# Nanobody mutations at the interface with a DUF4176 protein

The target is a DUF4176 domain-containing protein from Bacillaceae.

Target sequence: MKKYLPIGSVVLLKGGEKRIMIYGRQQKELRSDKIWNYIACLYPEGNLSEDYMYLFNQDQIERVYFVGF

Starting nanobody, numbered sequentially along the chain: QVQLQESGGGLVQAGGSLRLSCAASGGTIDDLTVAWFRQAPGKAREFAAGINYDGSSTDYEDSVKGRFTISRDNAKNTMYLQMNSLKPEDTAVYYCAAEFQRLRRDFSRQELYDYWGKGTQVTVSS

This is the structural model for those sequences.
Amino acid sequence: MKKYLPIGSVVLLKGGEKRIMIYGRQQKELRSDKIWNYIACLYPEGNLSEDYMYLFNQDQIERVYFVGF
Amino acid sequence: QVQLQESGGGLVQAGGSLRLSCAASGGTIDDLTVAWFRQAPGKAREFAAGINYDGSSTDYEDSVKGRFTISRDNAKNTMYLQMNSLKPEDTAVYYCAAEFQRLRRDFSRQELYDYWGKGTQVTVSS
Repeated sequence: MKKYLPIGSVVLLKGGEKRIMIYGRQQKELRSDKIWNYIACLYPEGNLSEDYMYLFNQDQIERVYFVGF
Repeated sequence: QVQLQESGGGLVQAGGSLRLSCAASGGTIDDLTVAWFRQAPGKAREFAAGINYDGSSTDYEDSVKGRFTISRDNAKNTMYLQMNSLKPEDTAVYYCAAEFQRLRRDFSRQELYDYWGKGTQVTVSS
């Protein structure tokens, strides 16, 4: 069973240039059946707006900079 | 990483139709939002059409609504833009683009797109 990264982890997505910090797991979109492995905000900027709240899955992660507590 | 390549551009008479294709390679578009932007000569690049990762949500710039249709075939790793009732003002370089899924859905913010194709020319003669 694949272990998900904990909340607080900081990652880079494949093809992305910005670090993002995971603040939710198993995220369901409103009015959708899809469950995303993660939701994240920009690091270190934080939750600036919904434009920068990323929804993604484990296979999109390029690099882990920090594993949360 | 995902690379995008447009095709299907060309010269067409006003009132005609074209279908643009955007093929992805080096990765999939399955979990990505994809869109078409266009740039007319001497003008800023502008949003034309966008579609979310599973095709359930679409949006169009007002000037193309009802004439253009965006679609995707995730099994073929390809996105399409069907352009009907073409007008001379539709003349532009058309770019396909893709971005990571975001909580707020605003397809038109070009600064948020992570991947871009090189563009394909569409010329509509009067």

All structures and outcomes described here came from model predictions, and none was measured in an experiment.

## CDR3 and the target strand around Leu55

The first variant, Gln101Trp, replaced a CDR3 glutamine that lay against target Trp36 and Leu55 and made a backbone hydrogen bond with Leu55. Predicted binding was reduced. No reliable bound structure emerged, perhaps because the bulky indole did not fit where the two backbones met.

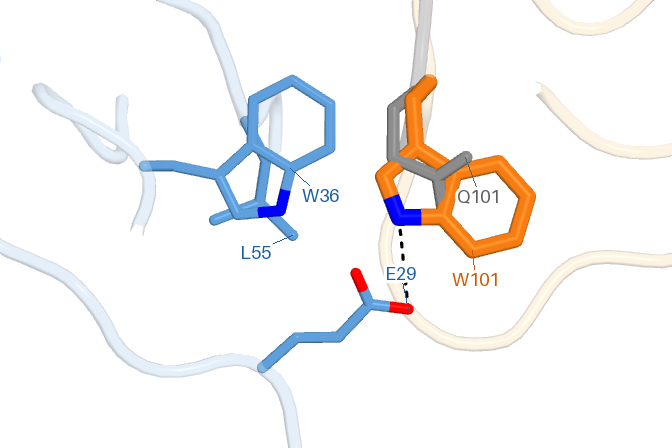
Gln101Trp near target Glu29, Trp36 and Leu55, with the old side chain in gray, the new one in orange and target residues in blue. Here and below, any dashes link polar atoms that lie close in one sampled model; some don't hold up in repeat predictions, and the text doesn't count them.

Gln101Leu changed the same glutamine and was paired with Leu112Gly, which removed a side chain resting on target Tyr52. The calculation disfavored the pair, and the nanobody's placement became uncertain. Losing either the polar amide or the leucine's packing could have been responsible.

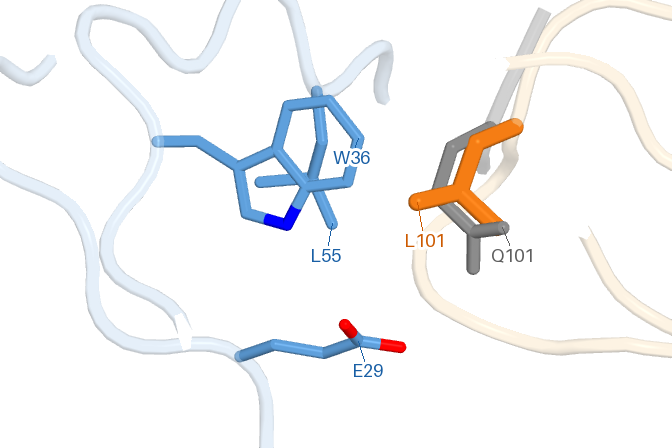
Gln101Leu beside target Glu29, Trp36 and Leu55.

Phe100Asp put a carboxylate in place of a ring that touched target Leu13. It was predicted to weaken binding and gave no dependable pose. A small, charged group was probably a poor partner for the nonpolar leucine.

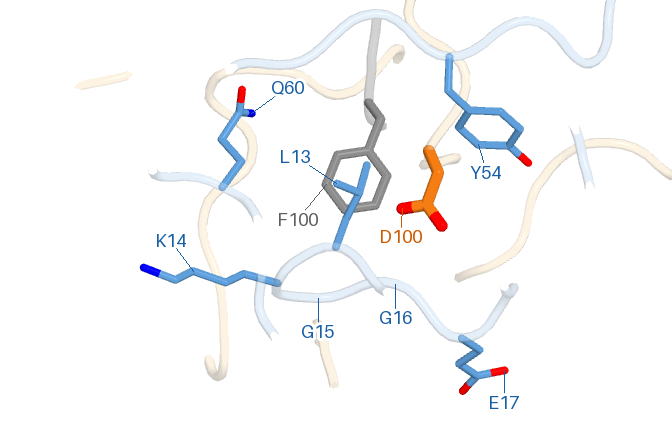
Phe100Asp with nearby target residues, including Leu13, Tyr54 and Gln60.

Binder Arg102 lay against target Asp51 and Tyr54, hydrogen bonding to the backbone of the first and to the side chain of the second. With Arg102Met, predicted binding was reduced and the complex was poorly defined. Methionine is long and flexible too, but lacks the charge and hydrogen bond donors this site seemed to need.

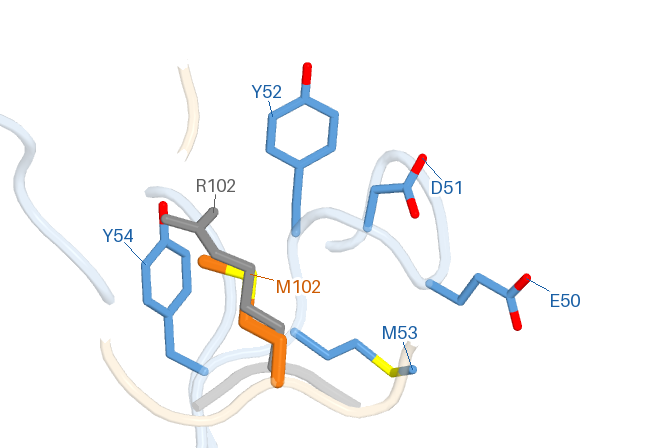
Arg102Met along target Glu50 to Tyr54.

Phe100Tyr added a hydroxyl to the ring touching target Leu13. Predicted binding was essentially unchanged, so phenylalanine stayed. Tyrosine kept the Leu13 contact, reached target Lys14 and Gln60, and hydrogen bonded to the Lys14 backbone, while binder Arg105 gained a salt bridge with target Glu29. The ring apparently mattered more than the extra contacts.

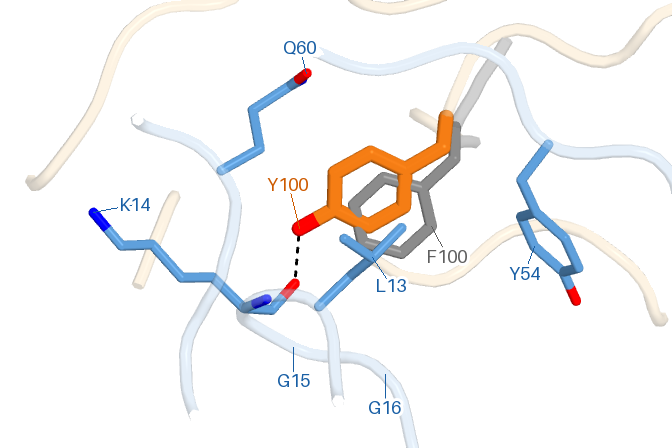
Phe100Tyr among target residues including Leu13, Lys14 and Gln60.

## The acidic Glu50–Asp51 loop and the CDR1 edge

Arg104Tyr replaced an arginine that touched target Glu50, shared a backbone hydrogen bond with it and formed a salt bridge with Asp51. The calculation showed no clear preference, and the variant was not kept. Tyrosine retained only the packing against Glu50, and binder Arg102 lost its bond to target Tyr54, although binder Arg105 again paired with target Glu29. The salt bridge from position 104 appeared to be dispensable.

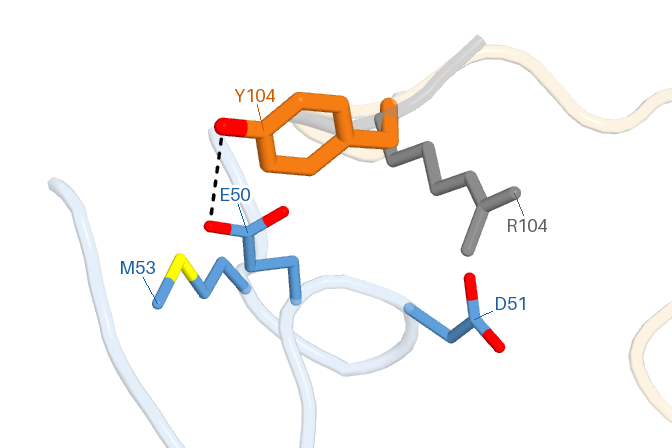
Arg104Tyr near target Glu50, Asp51 and Met53.

In CDR1, Leu32Arg altered a residue that only grazed target Gln60. This mutation was predicted to weaken binding, and no convincing pose was found. So slight a contact did not explain the result, though the leucine may have supported the nanobody's own loops.

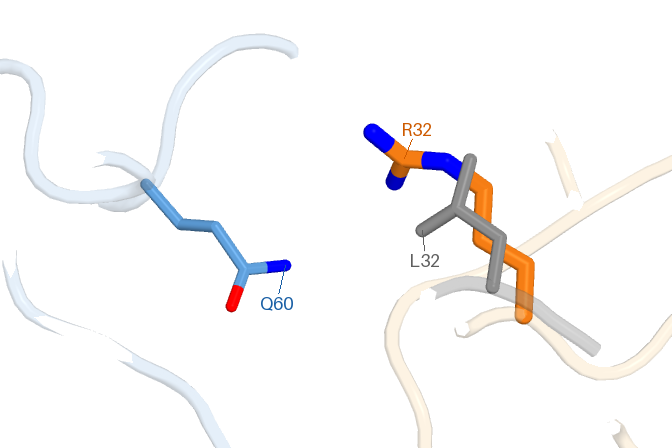
Leu32Arg next to target Gln60.

Arg102Phe offered an aromatic ring in place of the arginine bonded to target Asp51 and Tyr54. It was disfavored by the calculation, with no trustworthy complex to inspect. As with methionine, nonpolar bulk seemed unable to substitute for arginine's polar end.

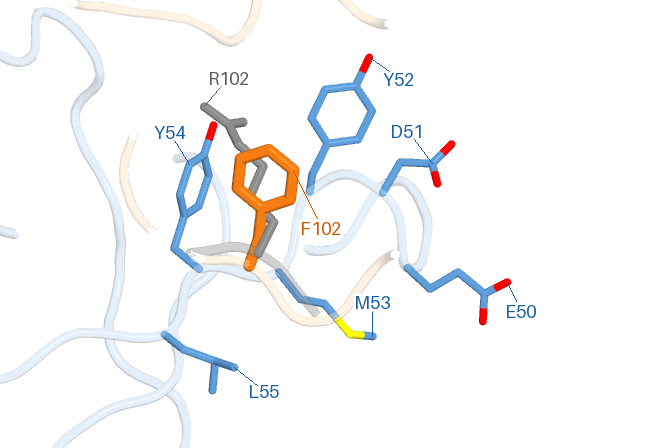
Arg102Phe along target Glu50 to Leu55.

Arg104Asn shortened and neutralized the side chain that met target Glu50 and Asp51. Predicted binding improved, and this became the best design so far. Asparagine preserved both the packing and the backbone bond with Glu50, which tyrosine had not managed, and hydrogen bonded to Asp51. Elsewhere, binder Phe100 reached target Gln60 and binder Arg102 lost its Tyr54 bond. A compact amide may have served Asp51 at less cost than immobilizing a long arginine.

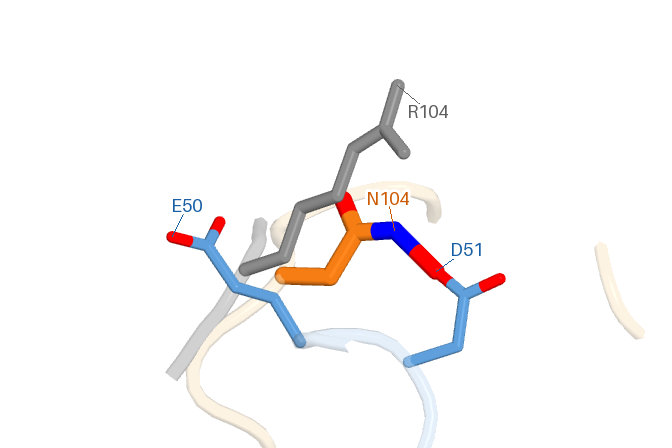
Arg104Asn beside target Glu50 and Asp51.

## Contacts around Met53 and Tyr54

Leu103Val and Asp114Glu were tried together. Binder Leu103 touched target Glu50 and Met53 and paired with the Met53 backbone, while binder Asp114 skimmed the target loop from Gly15 to Lys18. Predicted binding stayed about the same, and the pair was set aside. Valine kept leucine's contacts and added target Leu55, and glutamate remained peripheral. Gains and losses may have balanced, since binder Phe100 traded target Gln60 for Gly16 and binder Leu112 left target Tyr52.

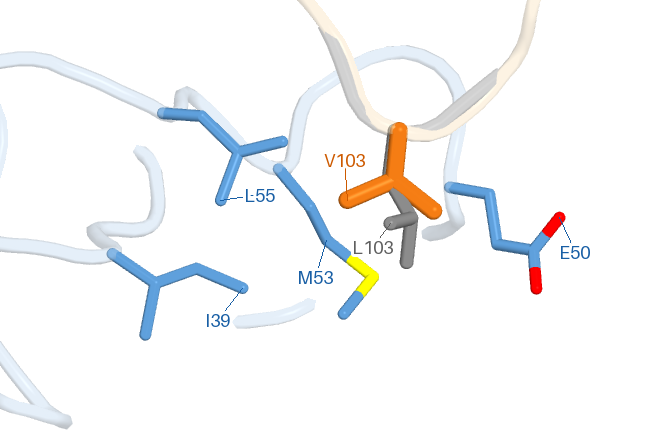
Leu103Val among target Ile39, Glu50, Met53 and Leu55.

Leu32Gln, at the fringe near target Gln60, was combined with Gln101Phe, at the contact with target Trp36 and Leu55. Predicted binding fell sharply, and the pose could not be established. The two effects could not be separated, but every hydrophobic replacement of Gln101 had now appeared in a disfavored variant.

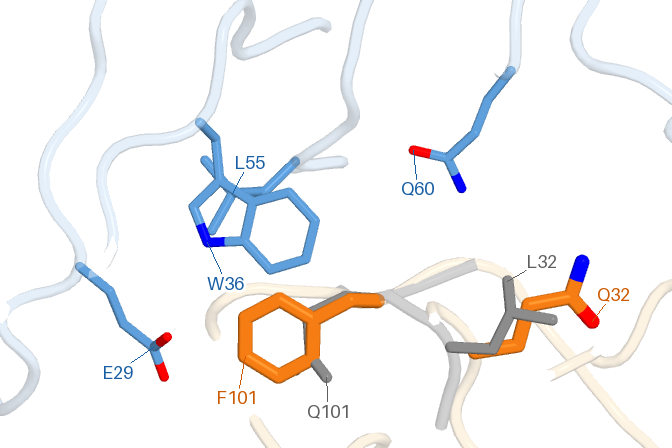
Gln101Phe and Leu32Gln with target Glu29, Trp36, Leu55 and Gln60.

The next variant combined Leu103Val, at target Glu50 and Met53, with Glu99Arg, at a position with no lasting target contact. The calculation favored it, and both mutations were carried forward. Valine again reached target Leu55. Binder Arg102 regained its Tyr54 bond, and it and Leu112 gained contact with target Asp51, while binder Arg109 lost a hydrogen bond to target Tyr52. Arg99 made no steady contact either, so any contribution was presumably indirect, through loop shape or overall charge. Neither mutation was tested alone.

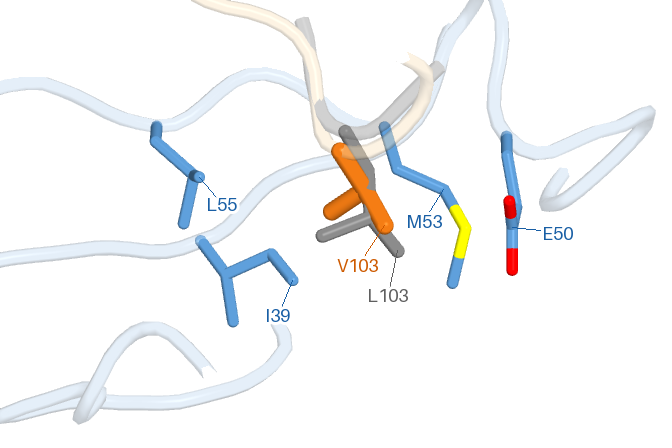
Leu103Val with target Ile39, Glu50, Met53 and Leu55.

Arg102His placed a shorter polar side chain at the contact with target Asp51 and Tyr54. Predicted binding was greatly reduced. Histidine still touched both and bonded to the Asp51 backbone, but the Tyr54 hydrogen bond disappeared, as did the contact between binder Phe100 and target Gln60. Because Arg104Asn had been favored despite losing that same bond, arginine's charge and reach probably mattered more than the bond itself.

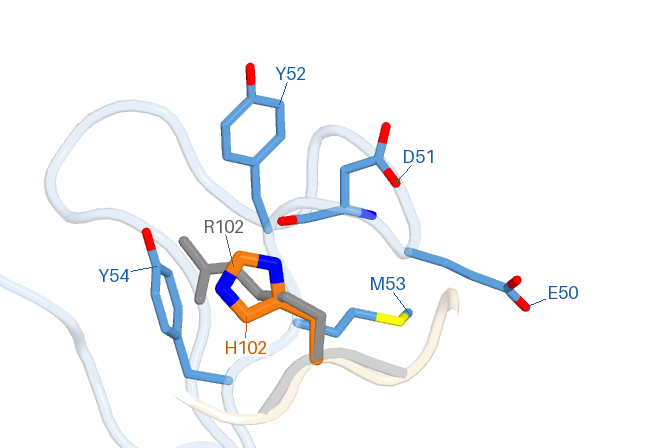
Arg102His along target Glu50 to Tyr54.

## The far end of CDR3 and the Gly15–Gly16 loop

Arg109Tyr removed a salt bridge partner of target Asp51, and the accompanying Asp114Thr changed a residue that brushed target Gly15 and Gly16. Together they were predicted to weaken binding. Tyrosine merely rested against Asp51, and threonine settled against Gly15. The lost ion pair was a plausible cause, but so was the lost charge at 114.

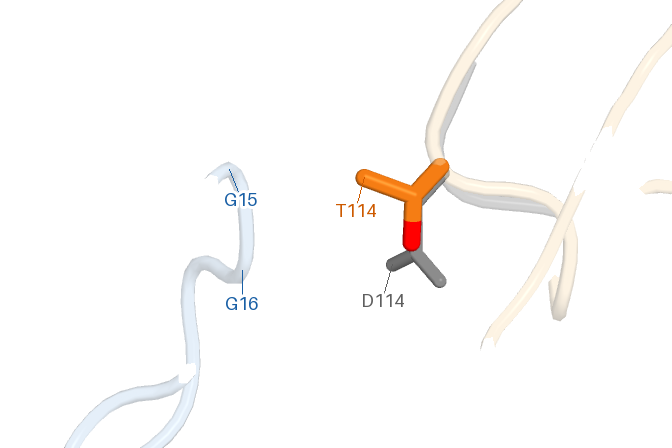
Asp114Thr near target Gly15 and Gly16.

Asp114Glu, now alone, lengthened the acidic side chain near target Gly15 and Gly16 by one carbon. Predicted binding was improved, making this the best design so far. Glutamate added only a faint contact with target Tyr54, too little to explain the gain. Its earlier neutral pairing with Leu103Val lacked Arg99, so the benefit may have depended on the surrounding sequence.

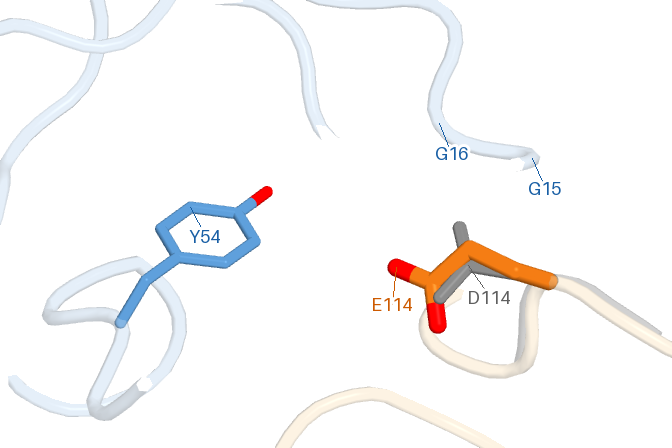
Asp114Glu near target Gly15, Gly16 and Tyr54.

## The target's Glu29–Trp36 region and both ends of the interface

Tyr53Thr shrank a CDR2 residue that covered target Glu29, Lys34 and Trp36 and hydrogen bonded to Glu29. It came with Asn104His, at the contact with target Glu50 and Asp51. The calculation disfavored this variant. Threonine touched Trp36 and bonded to Lys34 but no longer reached Glu29, while histidine kept a bond to Asp51 and lost the backbone bond with Glu50. Either loss could have contributed.

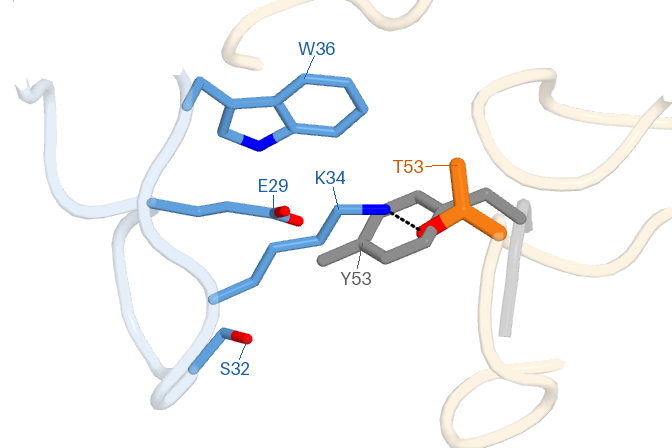
Tyr53Thr among target Glu29, Ser32, Lys34 and Trp36.

Val103Glu introduced a charge where valine touched target Glu50, Met53 and Leu55, and Arg109Lys exchanged the basic residue paired with target Asp51. The two were predicted to strengthen binding and were both kept. Glutamate retained valine's contacts, including the Met53 backbone bond, and extended to target Leu30 and Arg31, forming hydrogen bonds that involved backbone atoms. Lysine preserved the salt bridge and also lay against Asp51, and binder Tyr53 gained a bond to target Ser32. Glutamate's nonpolar stem and polar tip plausibly tied two parts of the target together, although its share of the gain was not isolated.

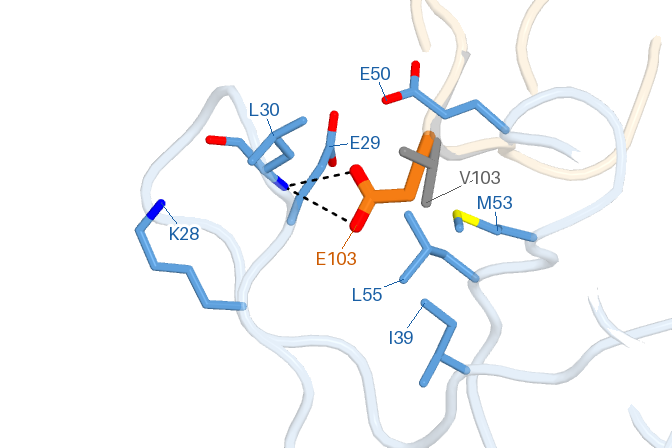
Val103Glu among target residues including Leu30, Glu50, Met53 and Leu55.

Asp31Tyr replaced a CDR1 aspartate that formed a salt bridge with target Lys34, hydrogen bonded to Asn57 and touched Trp36, though it sat near the like-charged Asp59. Its partner, Leu112Lys, changed a residue lying against target Asp51 and Tyr52. Predicted binding dropped substantially. Tyrosine kept only the Trp36 contact, while the new lysine touched Asp51 and bonded to Tyr52, and binder Lys109 lost its packing against Asp51. The missing polar bonds at 31 may have outweighed any relief of repulsion, but the added lysine could also have been costly.

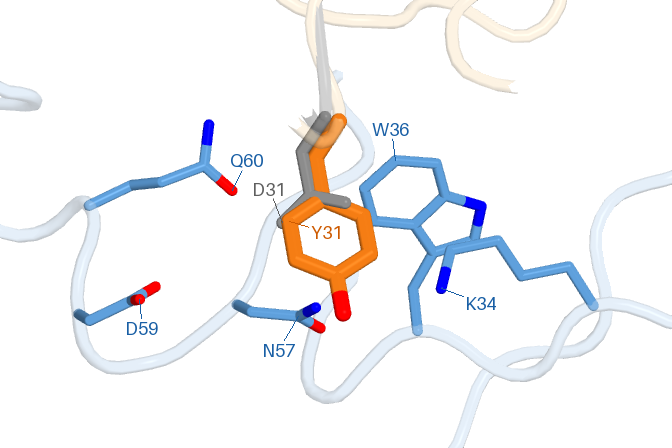
Asp31Tyr with target Lys34, Trp36, Asn57, Asp59 and Gln60.

Glu114Ala trimmed the side chain that lightly touched target Gly15, Gly16 and Tyr54. The calculation strongly disfavored it. Alanine just grazed Gly15, and binder Tyr115 gained contact with target Lys14. These small shifts did not explain so large an effect, which suggested a role for the acid in electrostatics or in shaping CDR3.

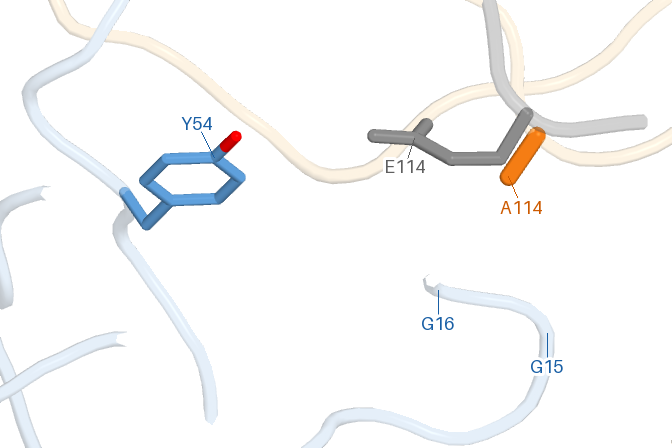
Glu114Ala near target Gly15, Gly16 and Tyr54.

## The complex as a whole

The best design overall carried Glu99Arg, Leu103Glu, Arg104Asn, Arg109Lys and Asp114Glu, all in CDR3. Its predicted binding was greatly improved over the start, and its interface was modelled with confidence.

Final sequence: QVQLQESGGGLVQAGGSLRLSCAASGGTIDDLTVAWFRQAPGKAREFAAGINYDGSSTDYEDSVKGRFTISRDNAKNTMYLQMNSLKPEDTAVYYCAARFQRENRDFSKQELYEYWGKGTQVTVSS

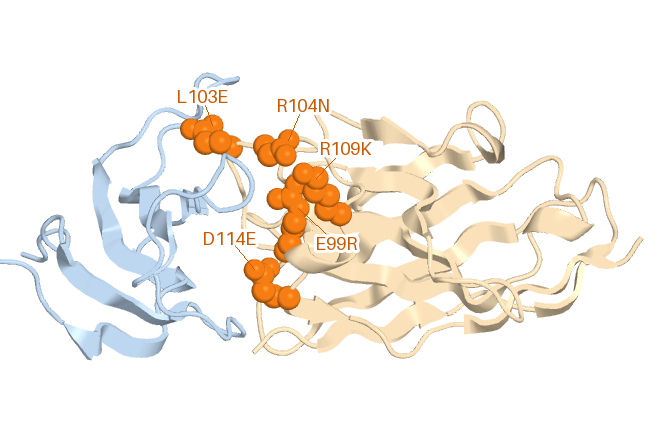
The final complex, with the target in pale blue, the binder in pale orange and side chains that differ from the start as orange spheres.

## What the target wants from a binder

The predictions favored an interface built on binder residues 101 to 104, with backbone hydrogen bonds to target Leu55, Met53 and Glu50. Along this stretch they preferred glutamine at 101, arginine at 102 and a compact amide at 104. Glutamate at 103 and a basic residue at 109, facing target Asp51, were favored as a pair.

Around that core, the predictions supported an aromatic ring at 100 against target Leu13 and glutamate at 114 despite its sparse contacts. Binder Asp31 and Tyr53, flanking target Lys34 and Trp36, and binder Leu112 also looked worth keeping, although they were only changed alongside other mutations.

The calculation disfavored hydrophobic replacements at 101, all tested substitutes for Arg102, aspartate at 100, arginine at 32 and alanine at 114. Extra contacts alone did not reliably improve predicted binding, and lightly touching residues were not always safe to change.